Side-chain substitutions in a minibinder directed at TatA

The site on preprotein translocase subunit TatA from Pseudomonadota posed a mixed chemical problem: a binder had to cover aromatic and aliphatic side chains on several helices while accommodating nearby charges of both signs. All structures and outcomes below came from computer prediction, and none was measured experimentally.

Target sequence: MHESSSIGSNVHNALENYLQDKEWEIVNDGSYISKNSILILKTFLNNLVNDIDEVWGLESGLILDGLYAGTADCIGVYNGKESLIDFKTAKKVKPKEWIEDYFLQCAAYANAHNVMYDTKIEQIVILMVDRNQEYKKFIVNNREFDHYTNKWKQRLIKFHNEVFK

Starting binder sequence: MSEEELLKYLISAVRFPEGKSMKEVLEVFEKIAEILKVEISEDELIVTIKYEGEPFLVDVVDNNMLIVGRSLEEIKKLAKALLKVL

A model of the two together, with the target as the first chain:
């Protein structure tokens, strides 16, 4: 039995429901998983989601027939800027330098969204809570966002040239 | 390559169950697709593959993958095949 329906999945589903004004409370069934999911969710709600000003899309199942689900948790406005917002649960919060792969994936996704829906997302926000309820916020925008966008474009060019010679 | 040609690539994001190492994820791709190129580390797997003749770039970080291709229908076929075994 996979632990993928675990703490991360519970928290992610609850946050999505919370932002939609749906029933979001996690039932405490006495298990380690439910108890820790509740604590981590509470940490998100108390400390991290208040700066989300507008929600334009959540797990946007309407974008690519569900294929966008799981990478862009929230598209909206964060501290006054159009943003791709992603929620992460982790064993331990990480320094910004260790998650550059996350930023590259987010930039790729944001650029695809901008093309498809004519948006101007130029800010990536990662909201992270770990198993000890420590939390950290990571913001990539402006020149840093352009850096990851350019890195992604170079990867696409390389792929295209390898496949089509 | 023109900017216009780059914009024709479609990206699909797929989340799969946690618990596999990048090496284990690579083994799944090796079972279902022709591998053209691999870049692998502890934290990321980047593969160029052909699946049923169609080329894809796939970027895997943690339990999330981006599937990049030219056809949404073909991307969906690959995603479904992967989710059956991941």
């Amino acid at each position: 039995m996979h632990e993928s329906s675990s703490i991360g999945s519970n928290v992610h589903n609850a946050l999505e429901n919370y932002l939609q004004d749906k029933e979001w409370e996690i039932v405490n069934d006495g298990s380690y998983i439910s108890k820790n999911s509740i604590l981590i969710l509470k940490t998100f709600l108390n400390n991290l989601v208040n700066d989300i000003d507008e929600v334009w899309g959540l797990e946007s199942g309407l974008i690519l027939d569900g294929l966008y689900a799981g990478t862009a948790d929230c598209i909206g406005v964060y501290n006054g800027k159009e943003s791709l917002i992603d929620f992460k649960t982790a064993k331990k919060v990480k320094p910004k330098e260790w998650i550059e792969d996350y930023f590259l994936q987010c930039a790729a996704y944001a650029n695809a969204h901008n093309v498809m829906y004519d948006t101007k997302i130029e800010q990536i926000v990662i909201l992270m809570v770990d198993r000890n309820q420590e939390y950290k916020k990571f913001i990539v925008n402006n020149r840093e966002f352009d850096h990851y966008t350019n890195k992604w474009k170079q990867r696409l060019i390389k792929f295209h040239n390898e496949v089509f010679k | 390559m023109s900017e216009e040609e780059l914009l024709k690539y479609l990206i699909s994001a797929v989340r799969f169950p946690e618990g596999k190492s990048m090496k284990e994820v690579l083994e799944v791709f090796e079972k279902i697709a022709e591998i053209l190129k691999v870049e692998i580390s502890e934290d990321e797997l980047i593969v160029t593959i052909k699946y049923e003749g169609e080329p894809f770039l796939v970027d895997v970080v943690d339990n999330n993958m981006l599937i990049v291709g030219r056809s949404l229908e073909e991307i969906k076929k690959l995603a479904k095949a992967l989710l059956k075994v991941l």

Each round altered the working design, the best binder up to that point. Substituted residues were always the binder's, and the partners they contacted were the target's.

Round 1 combined E18Q, L57F and D59R. Loop residue Glu18 had grazed target Ser4, while on the fourth strand Leu57 had rested on Arg155 and Phe159, and Asp59 had paired with Arg155 and hydrogen-bonded through its backbone to Gln105. The predicted effect on binding was highly unfavorable, and no reliable pose emerged. Placing arginine opposite target Arg155 plausibly turned attraction into repulsion, although that substitution was not tested alone.

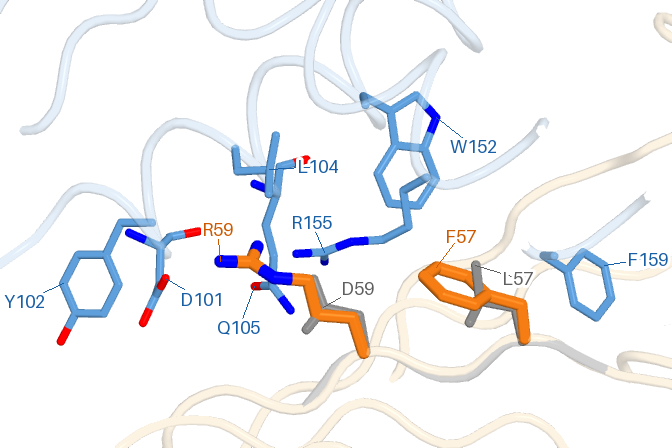
D59R and L57F overlaid on the earlier pose near target Gln105, Arg155 and Phe159, with old side chains gray, new ones orange and target residues blue. The close-ups each come from a single predicted structure, whose polar contacts are dashed; the text follows the consensus of the predictions, so the two can differ.

Round 2 made A13M on the first strand, where alanine had touched target Thr71 and Tyr109. The modelled complex appeared more stable, and A13M was kept. Methionine lay against Gln105 and Tyr109, its longer side chain probably filling space that alanine left empty. Binder Asn64 also engaged target Tyr102 and Gln105, while binder Asp62 released Tyr102.

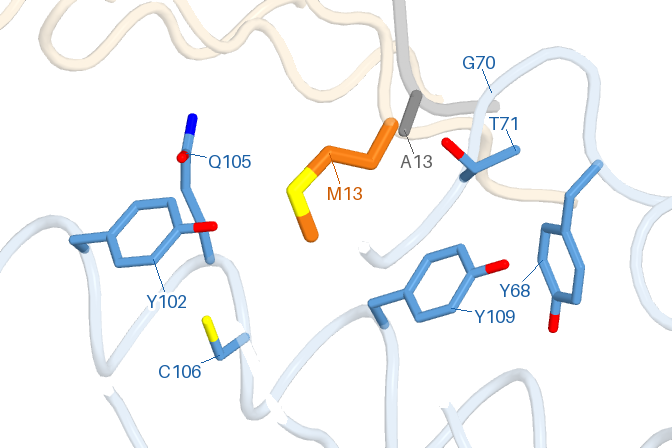
A13M beside target Thr71, Gln105 and Tyr109.

Round 3 paired S12T with E44S. First-strand Ser12 had contacted target Tyr68 and the Ala69 backbone, and loop residue Glu44 had formed a salt bridge with Arg155 close to the like-charged Asp101. The variant was predicted to bind about as strongly as before and was not adopted. Thr12 had no steady partner, and Ser44 hydrogen-bonded to Asp101. Relief of repulsion may have offset the lost salt bridge.

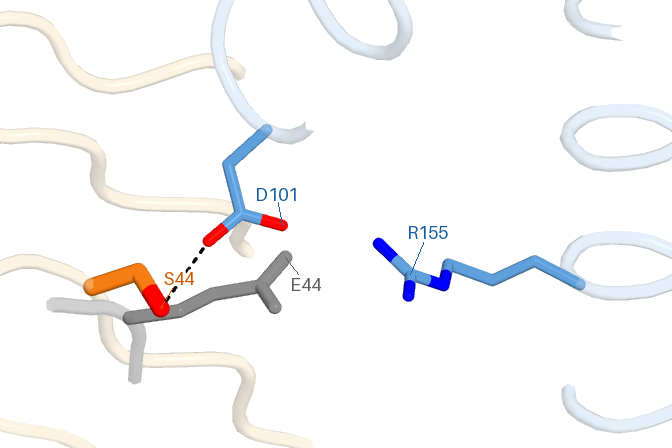
E44S beside target Asp101 and Arg155.

Round 4 introduced I46M and L66M. Third-strand Ile46 had leaned on target Arg155, and fifth-strand Leu66 on Gln105, Ala108 and Trp152. The pair underperformed the working design in the prediction and was dropped. Met46 retained Arg155 and Met66 additionally reached Tyr68 and Tyr109, but the binder shifted, pulling its Met1 and Leu6 off target Leu156, Ile157 and His160. The extra reach may have come at the expense of overall fit.

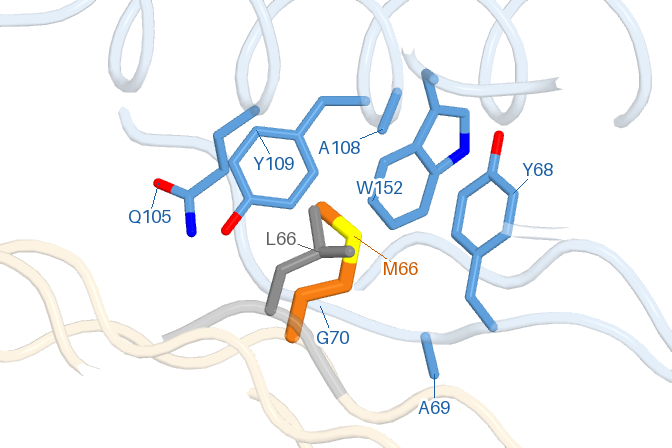
L66M among target Tyr68, Gln105, Ala108, Tyr109 and Trp152.

Round 5 tested K37R on the second strand, where lysine had paired with target Glu162 near the positive Lys158. Computed binding was essentially unchanged, and lysine stayed. Arginine touched both residues without the salt bridge, while binder Thr48 gained a hydrogen bond to Glu162, perhaps an even exchange.

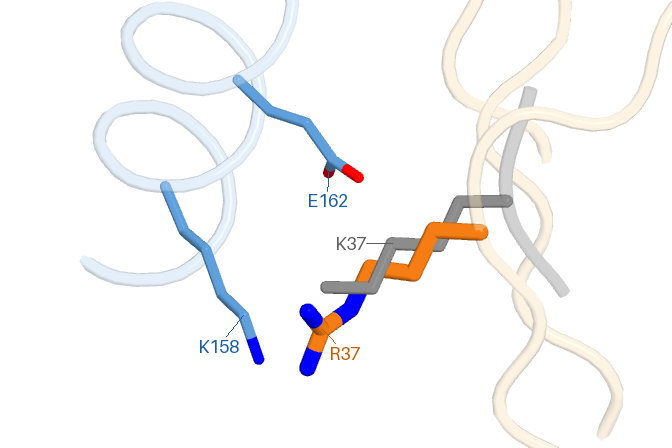
K37R beside target Lys158 and Glu162.

Round 6 combined F56L and N64T. Fourth-strand Phe56 had only brushed target Phe159, whereas fifth-strand Asn64 had rested on Tyr102 with a backbone hydrogen bond to Gln105. The predicted effect was favorable, and both were carried forward. The new residues kept the same contacts, and binder Glu54 reached target Phe164. The contacts scarcely explained the gain, though threonine's preference for strands may have helped.

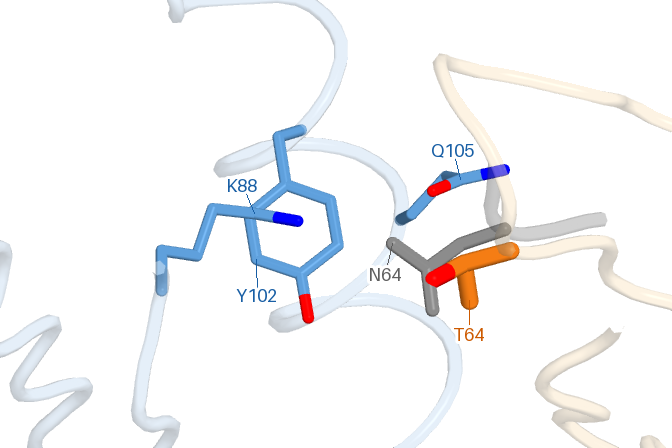
N64T near target Lys88, Tyr102 and Gln105.

Round 7 made R15N on the first strand. Arginine had hydrogen-bonded to target His12 and formed salt bridges with Glu59, Asp73 and Asp86, close to the positive Lys88. The modelled complex appeared about as stable as the working design, which was retained. Asn15 touched only Thr71, suggesting that the charged network brought little net benefit, perhaps because such groups are costly to strip of water.

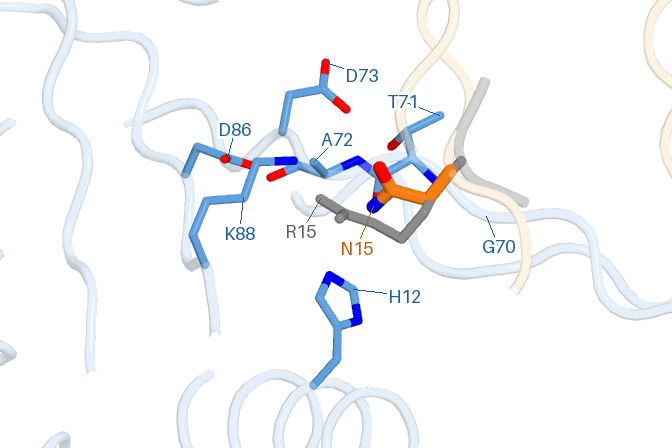
R15N near target His12, Thr71, Asp73, Asp86 and Lys88.

Round 8 paired V14R with L57F. First-strand Val14 had lacked a steady partner, and Leu57 had by then contacted target Trp152, Arg155 and Phe159. Predicted binding was about as strong as before, and neither was kept. Arg14 found no partner either, and Phe57 lost Trp152. The binder shifted, with its Leu6 and Leu7 settling on target Ile63, possibly compensating for contacts lost around Leu156 and His160. This tolerance made L57F a less likely sole cause of the round 1 result.

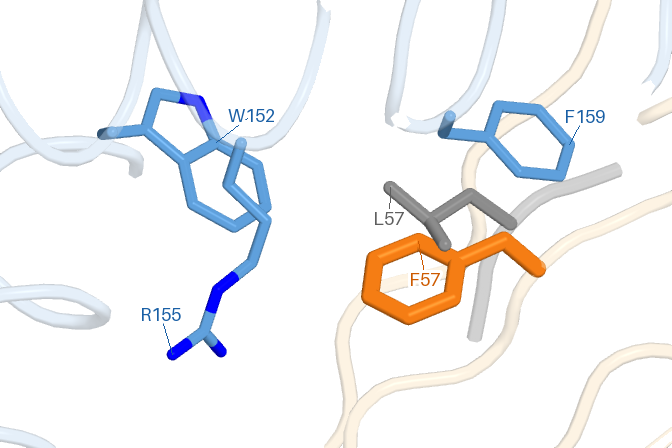
L57F beside target Trp152, Arg155 and Phe159.

Round 9 brought together R15Q, M65R and L66I. Arg15 had held its charged network, and on the fifth strand Met65 had skimmed target Gln105 while Leu66 lay on Gln105 and Trp152. The set fell far below the working design in the prediction and was discarded. Gln15 and Arg65 made only glancing contacts, Ile66 added Tyr68 and Tyr109, and the shifted binder lost its N-terminal packing around target His160. Since Arg15 had already proved replaceable, the fifth-strand substitutions were the likelier cause.

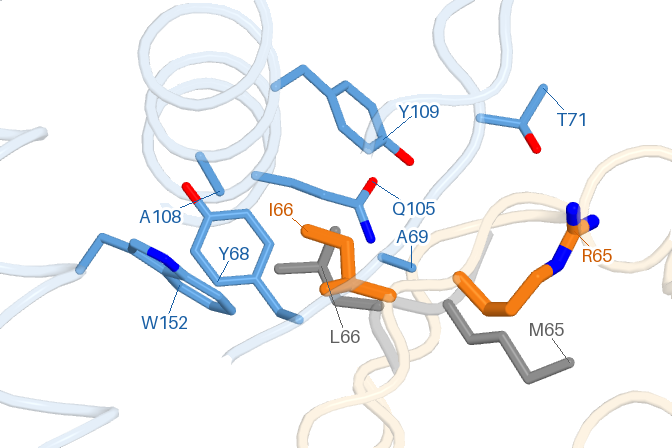
L66I and M65R near target Tyr68, Thr71, Gln105, Tyr109 and Trp152.

Round 10 applied M1K, L6P and Y9V around the first helix. Met1 had covered target Ile157 and His160, Leu6 had touched Leu156, and Tyr9 had lain across Leu156, Phe159 and His160, hydrogen-bonding to the histidine. Computed binding weakened sharply, and the set was rejected. Lys1 and Pro6 had no steady contacts, and Val9 kept only Leu156. Lost nonpolar coverage and helix disruption by proline could both have contributed.

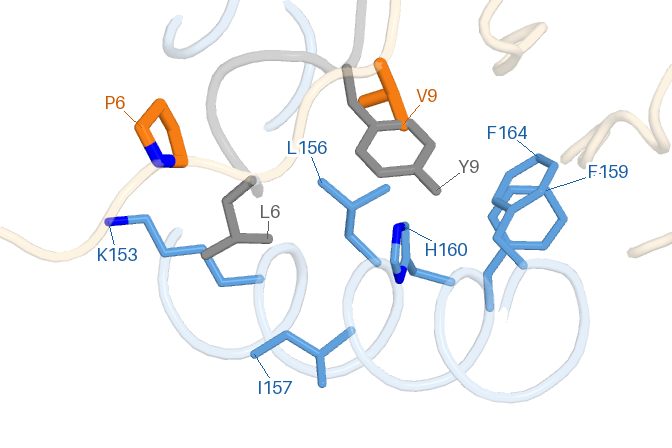
Y9V and L6P near target Leu156, Ile157, Phe159 and His160.

Round 11 tested S12D, at a serine that now only grazed target Tyr68 and Ala69. The predicted effect was strongly unfavorable, so serine remained. The binder shifted and lost N-terminal contacts, leaving Asp12 loosely beside target Glu59 and Thr71. Because the similarly sized threonine had been tolerated in round 3, negative charge near an acidic part of the target was the probable difficulty.

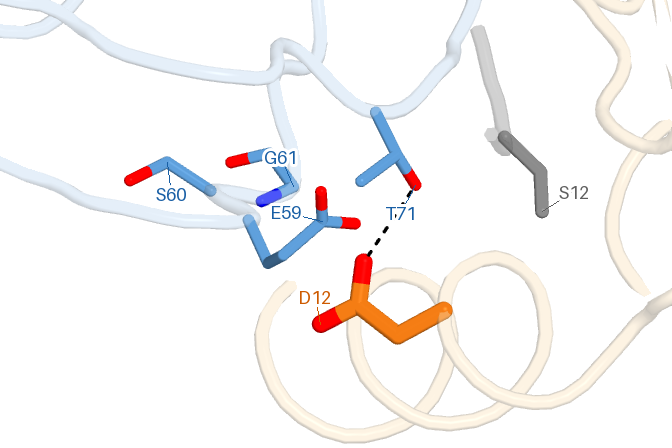
S12D near target Glu59 and Thr71, with the old binder overlaid on the new pose.

Round 12 combined E44Q, D62N and M65R. Loop residues Glu44 and Asp62 had formed salt bridges with target Arg155 and Lys88, respectively, and Met65 had lightly touched Gln105. The modelled complex appeared much less stable, and none was retained. The binder adopted a different pose, without either salt bridge and with Arg65 hydrogen-bonded to Thr71 and Tyr109. M65R had also featured in round 9, making it a suspect, though it was never isolated.

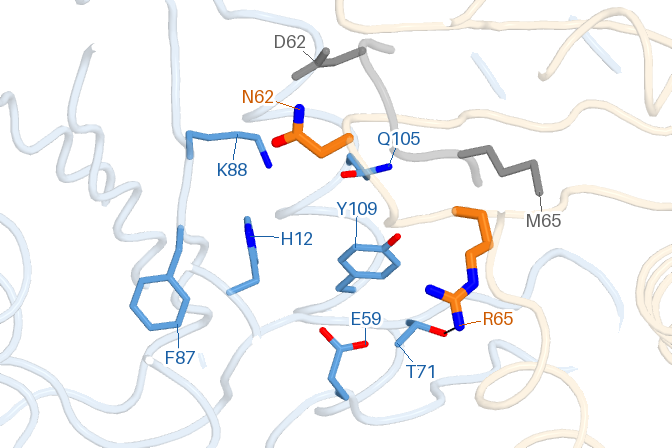
M65R and D62N near target Thr71, Lys88, Gln105 and Tyr109.

Round 13 made Y9A, removing the loop tyrosine's ring from target Leu156, Phe159 and His160. The variant was predicted to bind far more weakly, and tyrosine was kept. Ala9 had no stable contact, and binder Met1 and Leu6 also left their partners as the pose moved. The ring and its hydrogen bond evidently helped anchor this end of the binder, which may partly account for round 10.

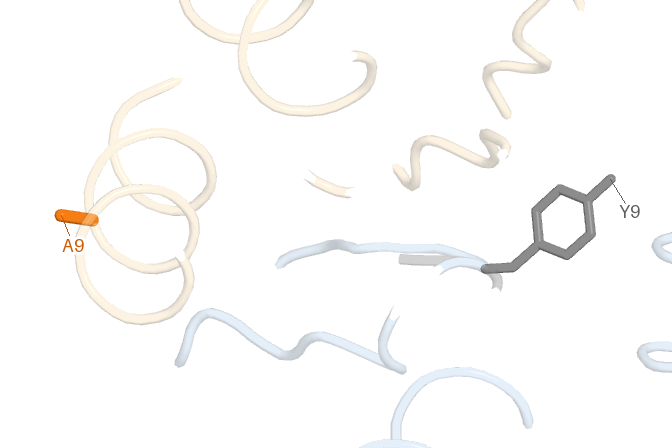
Y9A, with the old binder overlaid on the new pose and no target residue near enough to draw.

Round 14 introduced T48M, V61T and K76N. Third-strand Thr48 had touched target Phe159, fourth-strand Val61 had sat against Asp101, Tyr102 and Gln105, and third-helix Lys76 had lain on Leu67. The set greatly underperformed the working design in the prediction and was set aside. Met48 added Glu162, Thr61 lost Tyr102 but hydrogen-bonded to Gln105, and Asn76 lost Leu67. Binder contacts with target Phe164 also disappeared. The new hydrogen bond apparently could not repay the lost packing, but individual contributions were unresolved.

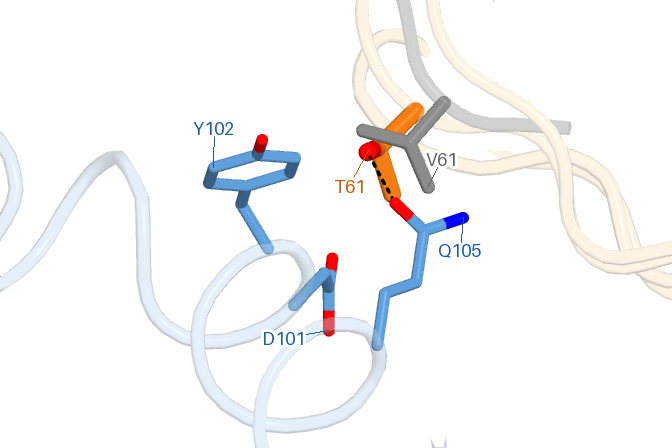
V61T beside target Asp101, Tyr102 and Gln105.

Round 15 tested L6M in the first helix, where leucine had rested on target Leu156. Computed binding stayed about level, and leucine remained. Methionine also reached Lys153 and Ile157, suggesting that either nonpolar side chain covered this patch adequately.

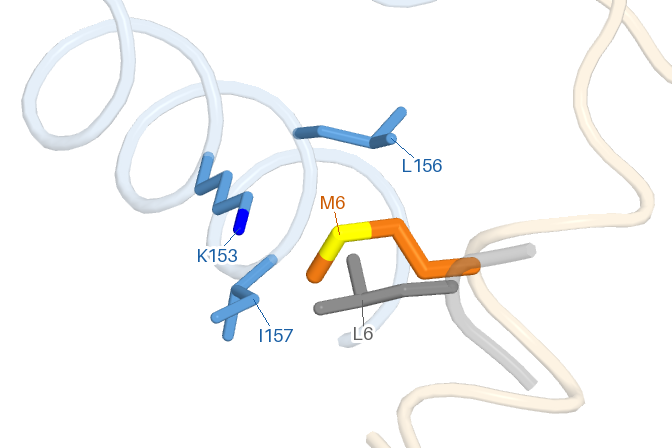
L6M beside target Lys153, Leu156 and Ile157.

Round 16 combined I11V, E42D and V60W. First-strand Ile11 had contacted target Ala108, Ala112 and Trp152, loop residue Glu42 had lacked a steady partner, and fourth-strand Val60 had brushed Gln105. The predicted effect was favorable, and all were adopted. Val11 exchanged Trp152 for Tyr109, while Asp42 and Trp60 remained as detached as their predecessors. Binder Glu18 gained a hydrogen bond to target Thr89 and a salt bridge with Arg131. The binder may have seated better, but no single substitution could be credited.

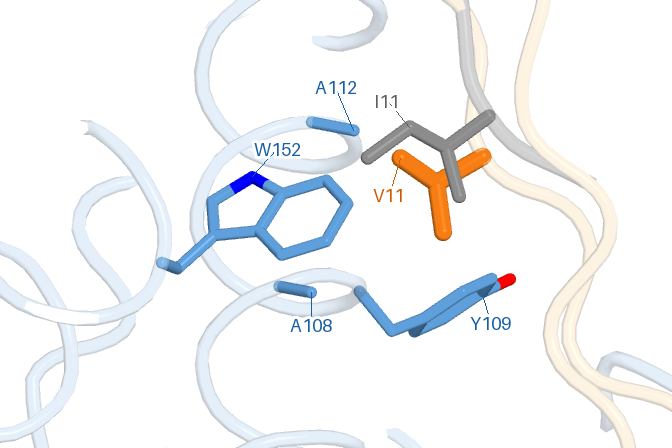
I11V among target Ala108, Tyr109, Ala112 and Trp152.

The best design overall was the round 16 variant, carrying I11V, A13M, E42D, F56L, V60W and N64T. It had a confidently modelled interface and was predicted to bind far better than the starting binder.

Final binder sequence: MSEEELLKYLVSMVRFPEGKSMKEVLEVFEKIAEILKVEISDDELIVTIKYEGEPLLVDWVDNTMLIVGRSLEEIKKLAKALLKVL

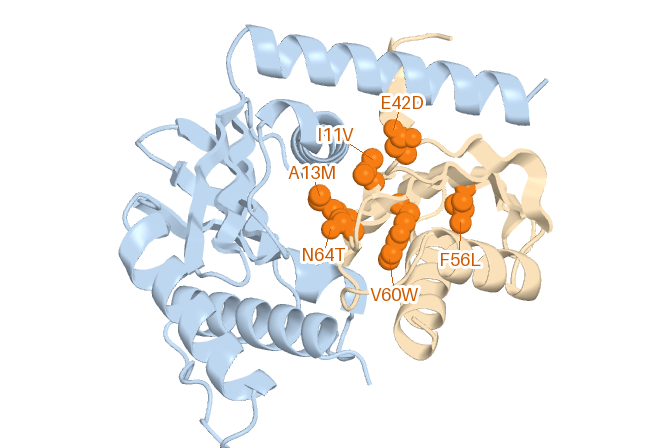
The final complex, with the target pale blue, the binder pale orange and side chains differing from the start as orange spheres.

Overall, the predictions favored nonpolar coverage of the target's helices. The clearest single-position preferences were binder Tyr9 across target Leu156, Phe159 and His160, and methionine over alanine at binder position 13, against target Tyr109. With less direct evidence, they favored nonpolar binder residues at positions 1 and 6 around target Ile157, and aliphatic ones at 11, 57, 61 and 66 over target Ala108, Trp152, Tyr102 and Gln105. Binder Asp59 supplied a negative charge opposite target Arg155, and binder Thr64 a backbone hydrogen bond to target Gln105, whereas the salt bridges of binder positions 15, 37 and 44 appeared dispensable.

The predictions argued against shrinking binder Tyr9 or placing aspartate at position 12. Arginine at 59 or 65, proline at 6 and replacements of Leu66 were also disfavored, though only in combination with other substitutions. Additional local contacts were no guarantee of better predicted binding, particularly when the binder shifted to make them.